# Mutating a nanobody against a small Bacillus lipoprotein

The target is the small peptidoglycan-associated lipoprotein from Bacillus: MYKVVFLLSSSLLLLTSCQFGNSENDSKLTSLLEADALYISNEEDLMLENEYYNALIEVKRLYPEDLEEVIVLSNEDIVSIEKELLVKTYPTLLLIDRNEIIAKIEGQNEKTTIINKISDYIETK

The starting nanobody, numbered sequentially like the target: QVQLQESGGGLVQPGGSLRLSCAASGSTFSGYTLGWYRQPPGKQREWVATISSDGETEYADSVKGRFAISRDNAKNTVYLQMNDLKPEDTAVYYCNAEWGLSQSWGQGTQVTVSS

Folding the sequences together gives this model.
């Protein structure tokens, strides 16, 4: 009297792990592109970052519907998708329209210059 | 997560006055910059006034000298006193709370200036 028990192999686990990583990055990118802007900083130059921050506050008042949602990110938050965002310099401000990046402002800028650049992009899109 | 509710809108004749109120729940106002925006019929929402956590005020040119923003942190409430109202002030008025670059909005209150 004997029973044979067959155990099924679970080799599929390795494939699912790779797919989850790619799917998570695509989901993160899609979610971020639903915002009106992404502000990305590495917190290395607080005076320069204050120029961007204060510019964004003023522009959000001037264009409340064009800059309703602005997401603030660190370089660490975007490390897995920085190629897709084309981020090379900090800080970086990405303007988004209809789920597409339409403009980028990056690096050394004064508040007034940042306001003028953002206003020009919003008024010509 | 702060929740905002406007009140005090209504129908008023040109030259009249209204006082809008916006109450917060879920969080305190004390660290927030508070503001009023409006959306005229068929137009985009536009900024009207802000008041900083330190009490510093700013106004759109179209309302300077006629409107006054104030805050009462103990009551978690921001006010907009609107005087010398004109037909072009007709809009839905929205309360706004800012912390950093994050914002919360109320649902709006209708102000109609008409004879």
């Amino acid at each position: 009297m004997y029973k044979v028990v067959f155990l099924l192999s679970s080799s599929l686990l390795l494939l699912t792990s790779c797919q989850f990583g790619n799917s998570e990055n695509d989901s993160k990118l899609t979610s971020l592109l639903e915002a009106d802007a992404l502000y990305i900083s590495n917190e290395e130059d607080l005076m320069l970052e204050n120029e961007y921050y204060n510019a964004l506050i003023e522009v959000k008042r001037l264009y409340p519907e064009d800059l309703e949602e602005v997401i603030v990110l660190s370089n660490e938050d975007i490390v897995s998708i920085e190629k897709e965002l084309l981020v090379k310099t900090y800080p970086t401000l990405l303007l988004i329209d209809r789920n597409e990046i339409i403009a980028k402002i990056e690096g050394q800028n004064e508040k007034t210059t940042i306001i003028n650049k953002i206003s020009d992009y919003i008024e010509t899109k | 997560q702060v929740q905002l509710q406007e009140s005090g809108g209504g129908l008023v004749q040109p030259g009249g006055s209204l006082r809008l109120s916006c109450a917060a729940s879920g969080s305190t106002f004390s660290g927030y910059t508070l503001g009023w925006y409006r959306q005229p019929p068929g137009k985009q929402r536009e900024w009207v006034a802000t008041i900083s956590s330190d009490g510093e005020t700013e106004y759109a040119d179209s309302v300077k000298g006629r409107f006054a923003i104030s805050r009462d942190n103990a009551k978690n409430t921001v006010y907009l006193q609107m005087n010398d109202l004109k037909p072009e002030d007709t809009a839905v008025y929205y309360c706004n709370a800012e912390w950093g670059l994050s914002q919360s909005w109320g649902q709006g209150t209708q102000v109609t200036v008409s004879s």

Every structure here is computed, and every statement about binding is a prediction drawn from a modeled interface, not a measurement.

1. Compared with the starting nanobody, our first template, the candidate carrying T50Q and L101A shows a loss of predicted affinity. These mutations lengthen a polar side chain in CDR2 and trim a hydrophobic one in CDR3. Neither sequence can be placed reliably on the target, so there are no contacts to explain the difference.

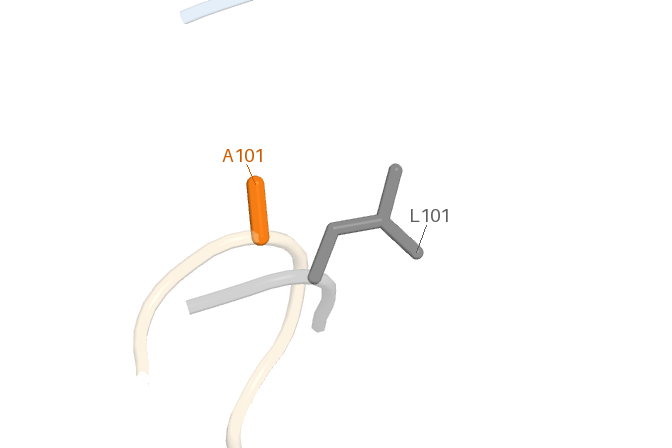
L101A, with the old binder laid onto the new pose and no target residue near enough to draw; in close-ups, old side chains are gray, new ones orange and target residues blue. Each close-up shows one of several predicted models, with close polar atoms joined by dashes; some don't hold up in repeat predictions, and the text doesn't count them.

2. The effect of G100L with L101M is predicted to be unfavorable for binding. CDR3 exchanges a flexible glycine for a bulky leucine, and its neighbor becomes an unbranched methionine. The binding mode remains uncertain, and we keep the starting template.

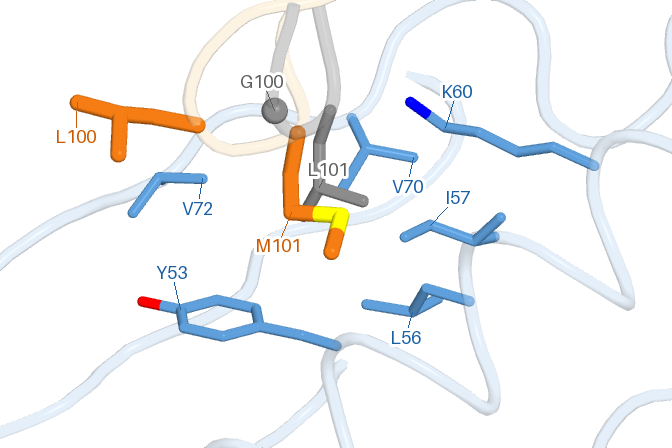
G100L and L101M, with target Y53, L56, I57, K60, V70 and V72.

3. With E58D and Q103Y, the nanobody is expected to bind more loosely. One mutation shortens an acidic side chain in CDR2, and the other puts an aromatic ring in CDR3. Without a trustworthy complex, we cannot say which matters.

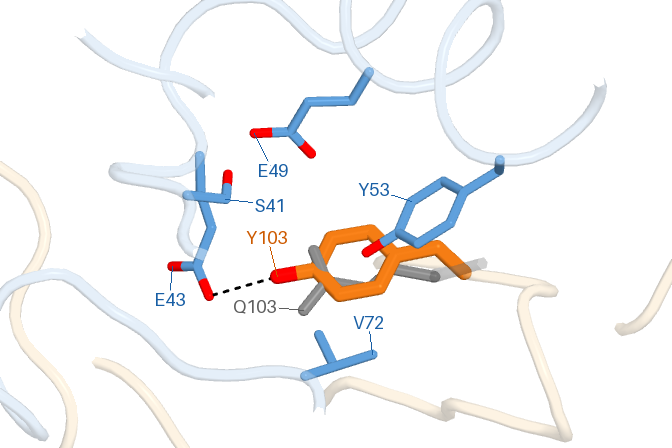
Q103Y, with the old binder laid onto the new pose, and target S41, E43, E49, Y53 and V72.

4. For G100L alone, the computed consequence for complex formation is a loss. So this mutation is unfavorable even without L101M. Glycine allows backbone angles that leucine disfavors, which may matter in this loop, though there is still no dependable pose to check.

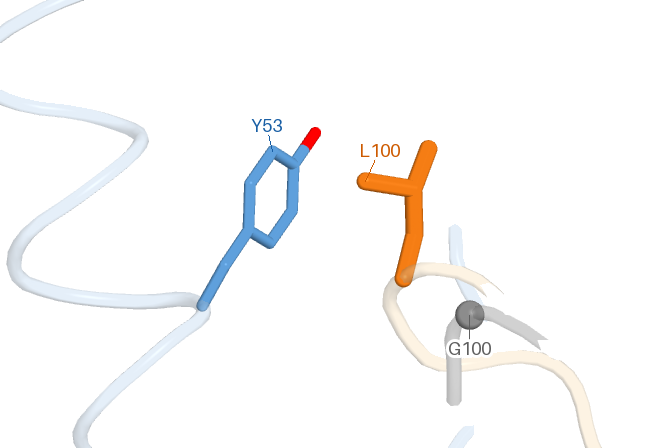
G100L, with target Y53.

5. Relative to the template, the candidate with T33I and L101I loses predicted affinity. Position 33 in CDR1 gives up its hydroxyl, and the branch in the side chain at 101 moves closer to the backbone. The interface stays unresolved and offers no explanation.

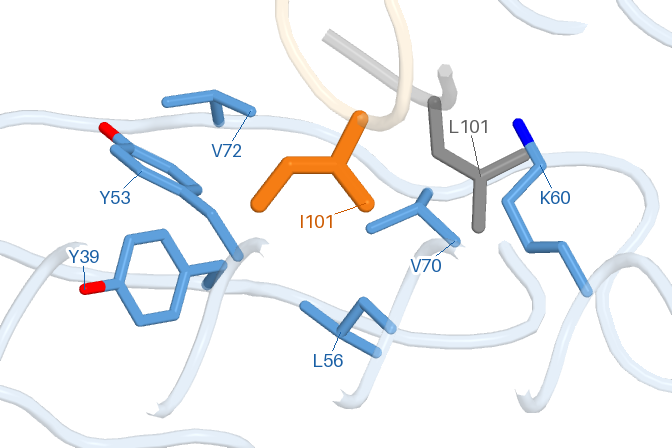
L101I, with the old binder laid onto the new pose, and target Y39, Y53, L56, K60, V70 and V72.

6. The modeled effect of E98D is favorable, and this candidate becomes the template. A defined complex now appears, in which D98 of CDR3 rests against I57 and forms a salt bridge with K60, both on a target helix. Aspartate keeps the charge of glutamate but is one methylene shorter, which probably lets it fit close to that helix.

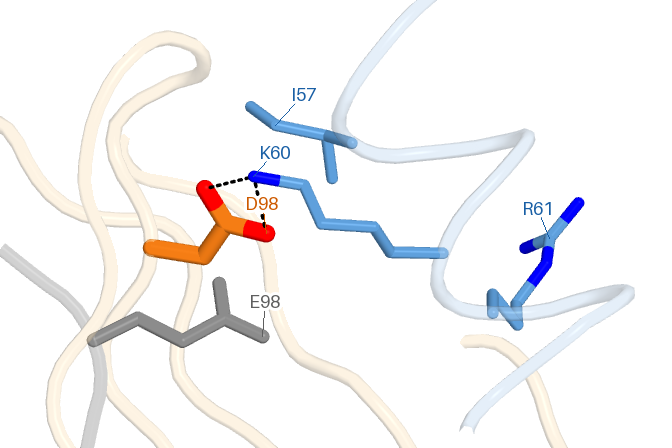
E98D, with target I57, K60 and R61.

7. Given G100N, the nanobody is predicted to bind far more loosely than the new template. The backbone of G100 hydrogen-bonds to target K60 in the template, whereas the mutant has no convincing placement. Asparagine has the same backbone groups, so I suspect crowding or a change in loop shape, as with leucine.

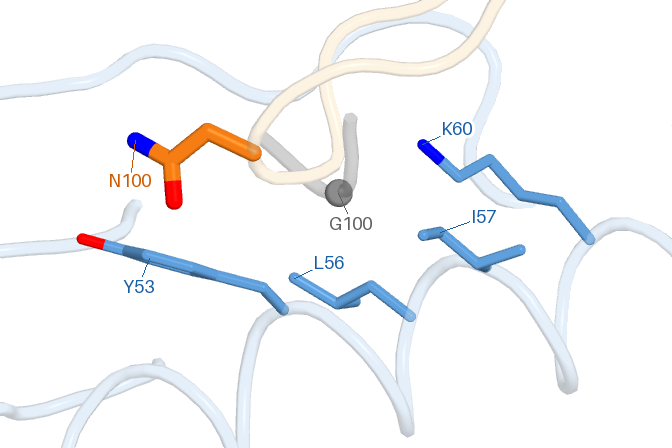
G100N, laid onto the earlier design's pose, with target Y53, L56, I57 and K60.

8. Combining G100A and Q103L brings a large computed loss in complex formation. In the template, G100 makes its backbone hydrogen bond while Q103 only grazes target K60, L67 and E68. The mutant cannot be positioned reliably. Even a methyl group at 100 may be too much, but Q103L could also contribute.

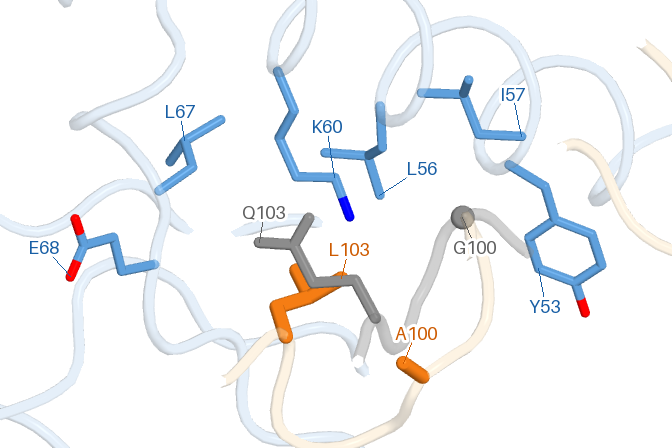
G100A and Q103L, laid onto the earlier design's pose, with target Y53, L56, I57, K60, L67 and E68.

9. Against the template, the candidate bearing D98T and L101E shows a steep drop in predicted affinity. Threonine cannot make the salt bridge to target K60. Glutamate brings charge to the hydrophobic patch that L101 occupies, formed by the target's helical Y53 and strand residues Y39 and V72. Either could explain why the defined pose disappears.

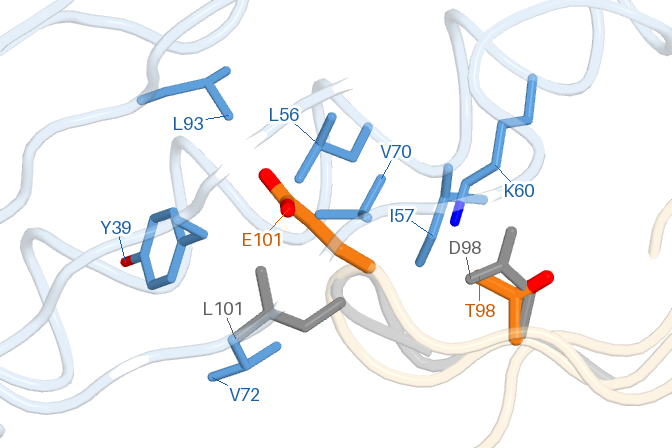
D98T and L101E, laid onto the earlier design's pose, with target Y39, L56, I57, K60, V70, V72 and L93.

10. The predicted effect of D98E with Q103D is strongly unfavorable, and the binding mode is uncertain again. The first mutation undoes E98D, so a setback is unsurprising. The second puts an acid where glutamine brushes target K60 and E68, and its own contribution cannot be separated.

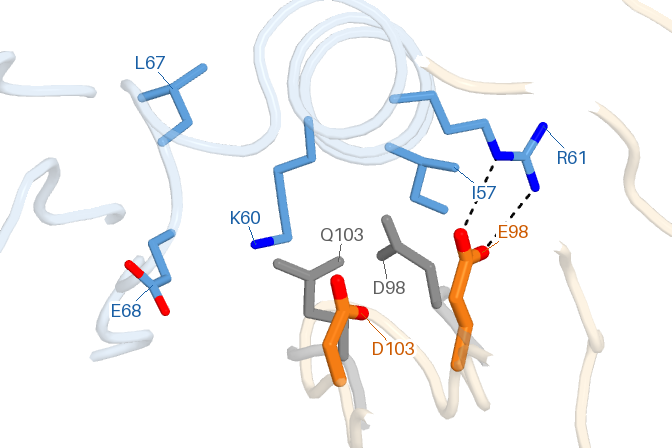
D98E and Q103D, with target I57, K60, R61, L67 and E68.

11. With T33I alone, the nanobody is expected to bind much more loosely. T33 lies against target I57, and isoleucine might seem a natural partner for that side chain, yet no reliable complex results. Perhaps the space is too tight, or the hydroxyl helps organize the nanobody's loops.

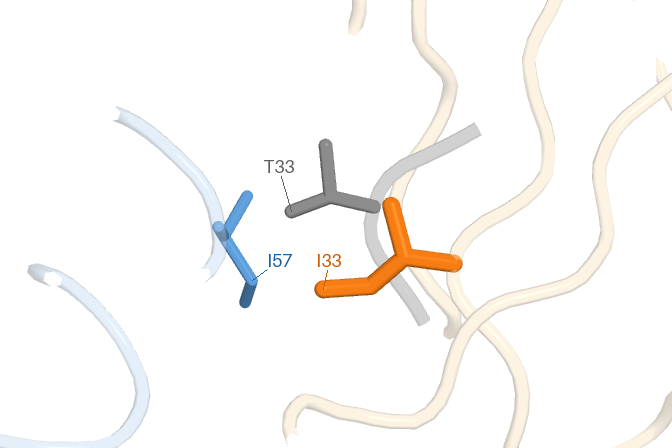
T33I, with target I57.

12. For Q103E, the modeled consequence is a loss, though a milder one. Glutamine makes only glancing contact with target K60, L67 and E68, and the similarly shaped glutamate leaves the pose in doubt. Repulsion from target E68 may outweigh any attraction to K60.

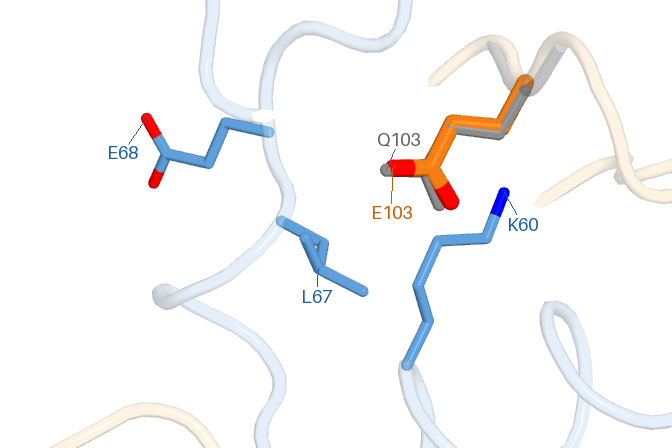
Q103E, with target K60, L67 and E68.

13. Compared with the template, the candidate carrying T50L and D98S suffers a large loss of predicted affinity. Leucine adds nonpolar bulk where T50 skims target R61, while serine removes the carboxylate that pairs with target K60. No dependable pose remains, and either mutation could be responsible.

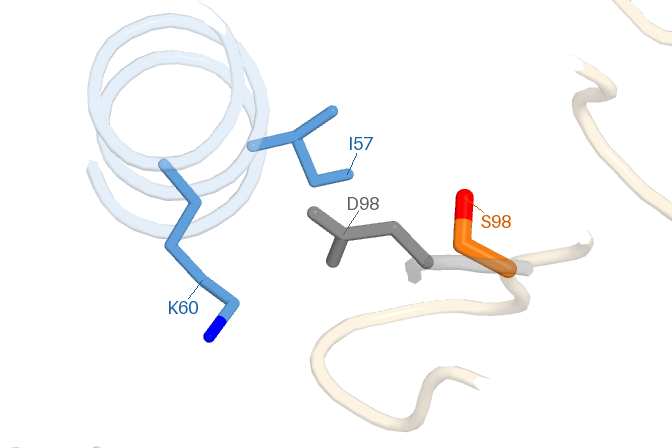
D98S, with target I57 and K60.

14. Together, E58D and D98V are computed to be highly unfavorable, leaving the complex undefined. In the template, nanobody E58 forms a salt bridge with target R61, and D98 with the adjacent K60. Aspartate may be too short for the first, and valine cannot make the second.

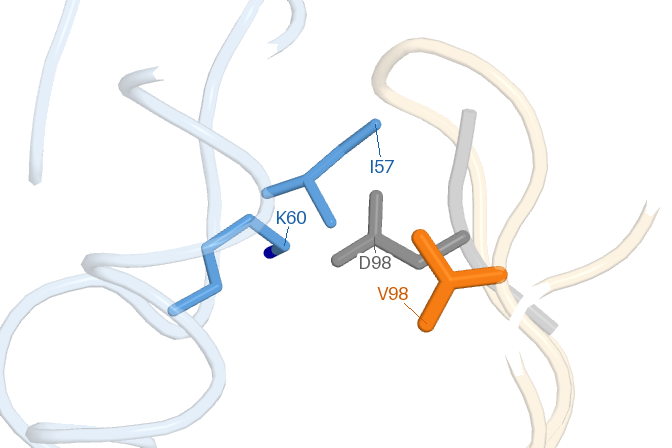
D98V, with target I57 and K60.

15. With G100S and L101F, predicted binding is far looser. Serine replaces the glycine whose backbone meets target K60, and phenylalanine brings a larger, rigid ring to the patch of target Y39, Y53 and V72. The pose becomes unreliable, but since other replacements of G100 fare badly alone, we cannot blame the ring.

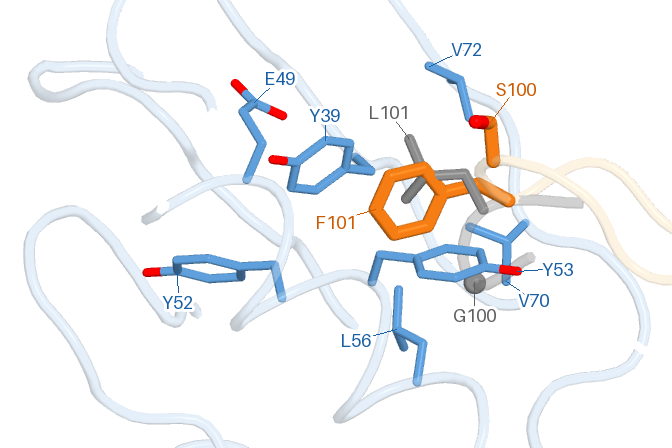
G100S and L101F, with target Y39, E49, Y52, Y53, L56, V70 and V72.

16. Pairing E58K with W99L gives a large modeled loss in complex formation. Lysine reverses the charge facing target R61, and leucine replaces a CDR3 tryptophan that leans on target Y53. With no credible placement for the mutant, charge repulsion is a plausible cause but not an isolated one.

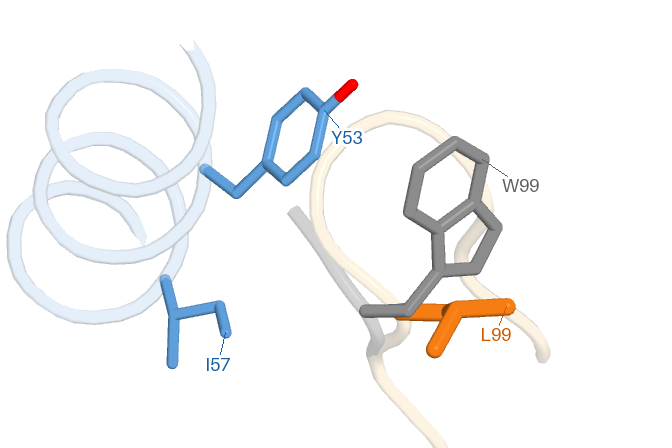
W99L, laid onto the earlier design's pose, with target Y53 and I57.

17. Relative to the template, the candidate with T50R and G100N shows much lower predicted affinity and no settled pose. G100N produces a large loss by itself, so we learn little about T50R, although an arginine beside target R61 looks electrostatically awkward.

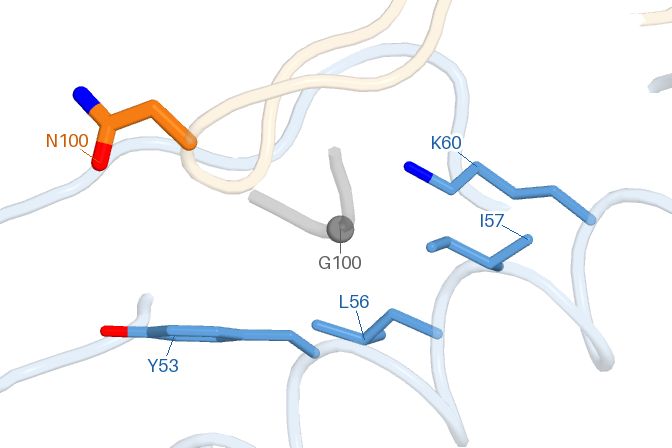
G100N, laid onto the earlier design's pose, with target Y53, L56, I57 and K60.

18. The predicted effect of W99L with S102E is favorable, and both pass into the template. L99 only brushes target Y53 and I57, where tryptophan sat against Y53, and neither serine nor glutamate at 102 makes a consistent target contact. These contacts do not explain the gain. They do show that tryptophan is dispensable here, which points toward E58K as the problem in candidate 16.

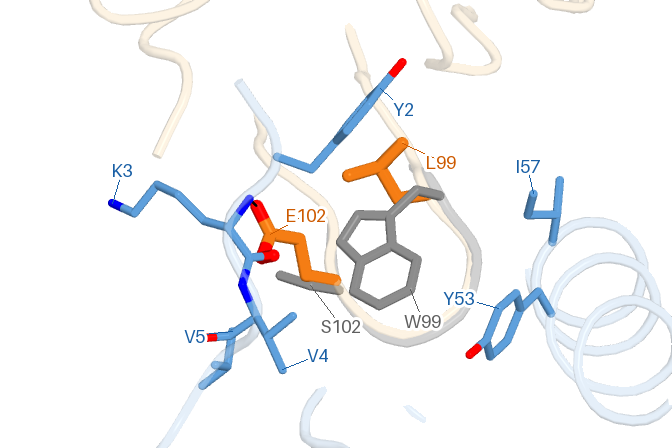
W99L and S102E, with target Y2, K3, V4, V5, Y53 and I57.

19. With T50S and Q103F, the nanobody is expected to bind more tightly, and we keep both. In the preceding template, T50 lies against target R61 and hydrogen-bonds to it, whereas S50 hardly reaches it. F103 makes firm contact with target K60 and E68, which glutamine only grazed, plausibly using their aliphatic stems. Framework Y37 gains contact with target K60, and framework R45 with target P64. Meanwhile, the D98 salt bridge and G100 hydrogen bond to K60 disappear, and nanobody E58 comes close to the target's own E58. Better packing may outweigh these costs, though neither mutation is tested alone.

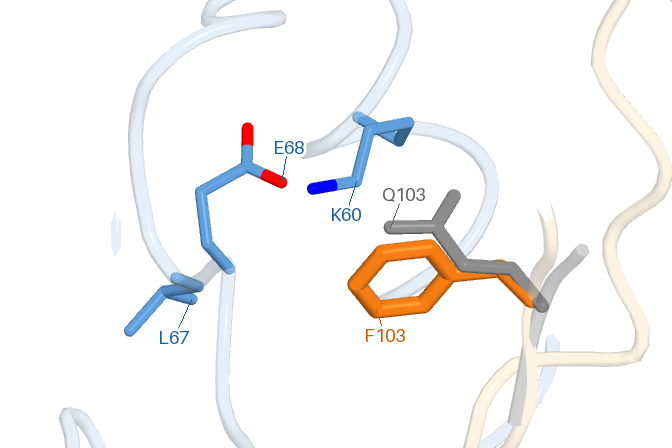
Q103F, with target K60, L67 and E68.

Candidate 19 is the best overall, carrying T50S, E98D, W99L, S102E and Q103F. Its predicted binding is far better than that of the starting nanobody, though confidence in the modeled interface is only moderate.

The final sequence: QVQLQESGGGLVQPGGSLRLSCAASGSTFSGYTLGWYRQPPGKQREWVASISSDGETEYADSVKGRFAISRDNAKNTVYLQMNDLKPEDTAVYYCNADLGLEFSWGQGTQVTVSS

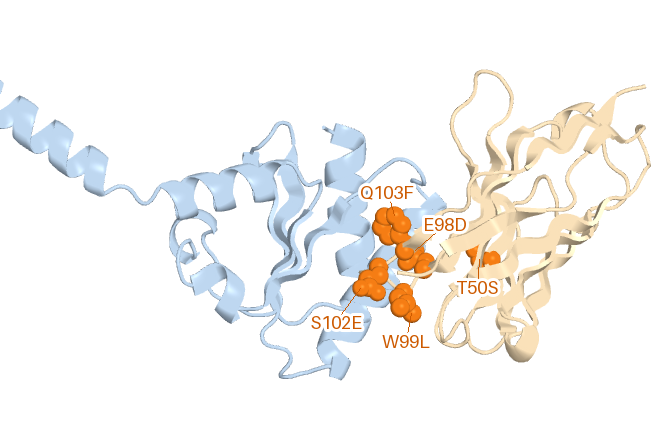
The final complex, with the target pale blue, the nanobody pale orange and side chains that differ from the start as orange spheres.

The predictions favor a binder that covers the target helix from Y53 to R61 and the surfaces beside it. On the nanobody, that means threonine at 33 and aspartate at 98 against target I57, leucine at 101 on target Y39, Y53 and V72, and glutamate at 58 paired with target R61. Aspartate at 98 is the only gain traced to a single mutation, and since its salt bridge is absent from the final model, its compact shape may matter as much as its charge.

Target K60 ends up against the nanobody's aromatic F103, Y37 and W105. The framework carries more of the interface through Y37 and W47 on target R61, and through Y37, Q44 and R45 on the target's P64–E65 loop, where R45 makes a backbone hydrogen bond to E65. These framework residues are never varied, so their importance is inferred from contacts alone.

The predictions most clearly disfavor replacing nanobody G100, putting isoleucine at 33 or putting glutamate at 103. They also argue against charge at 101, a shorter or positive side chain at 58, and larger residues at 50, but more tentatively, because those mutations always come paired with another.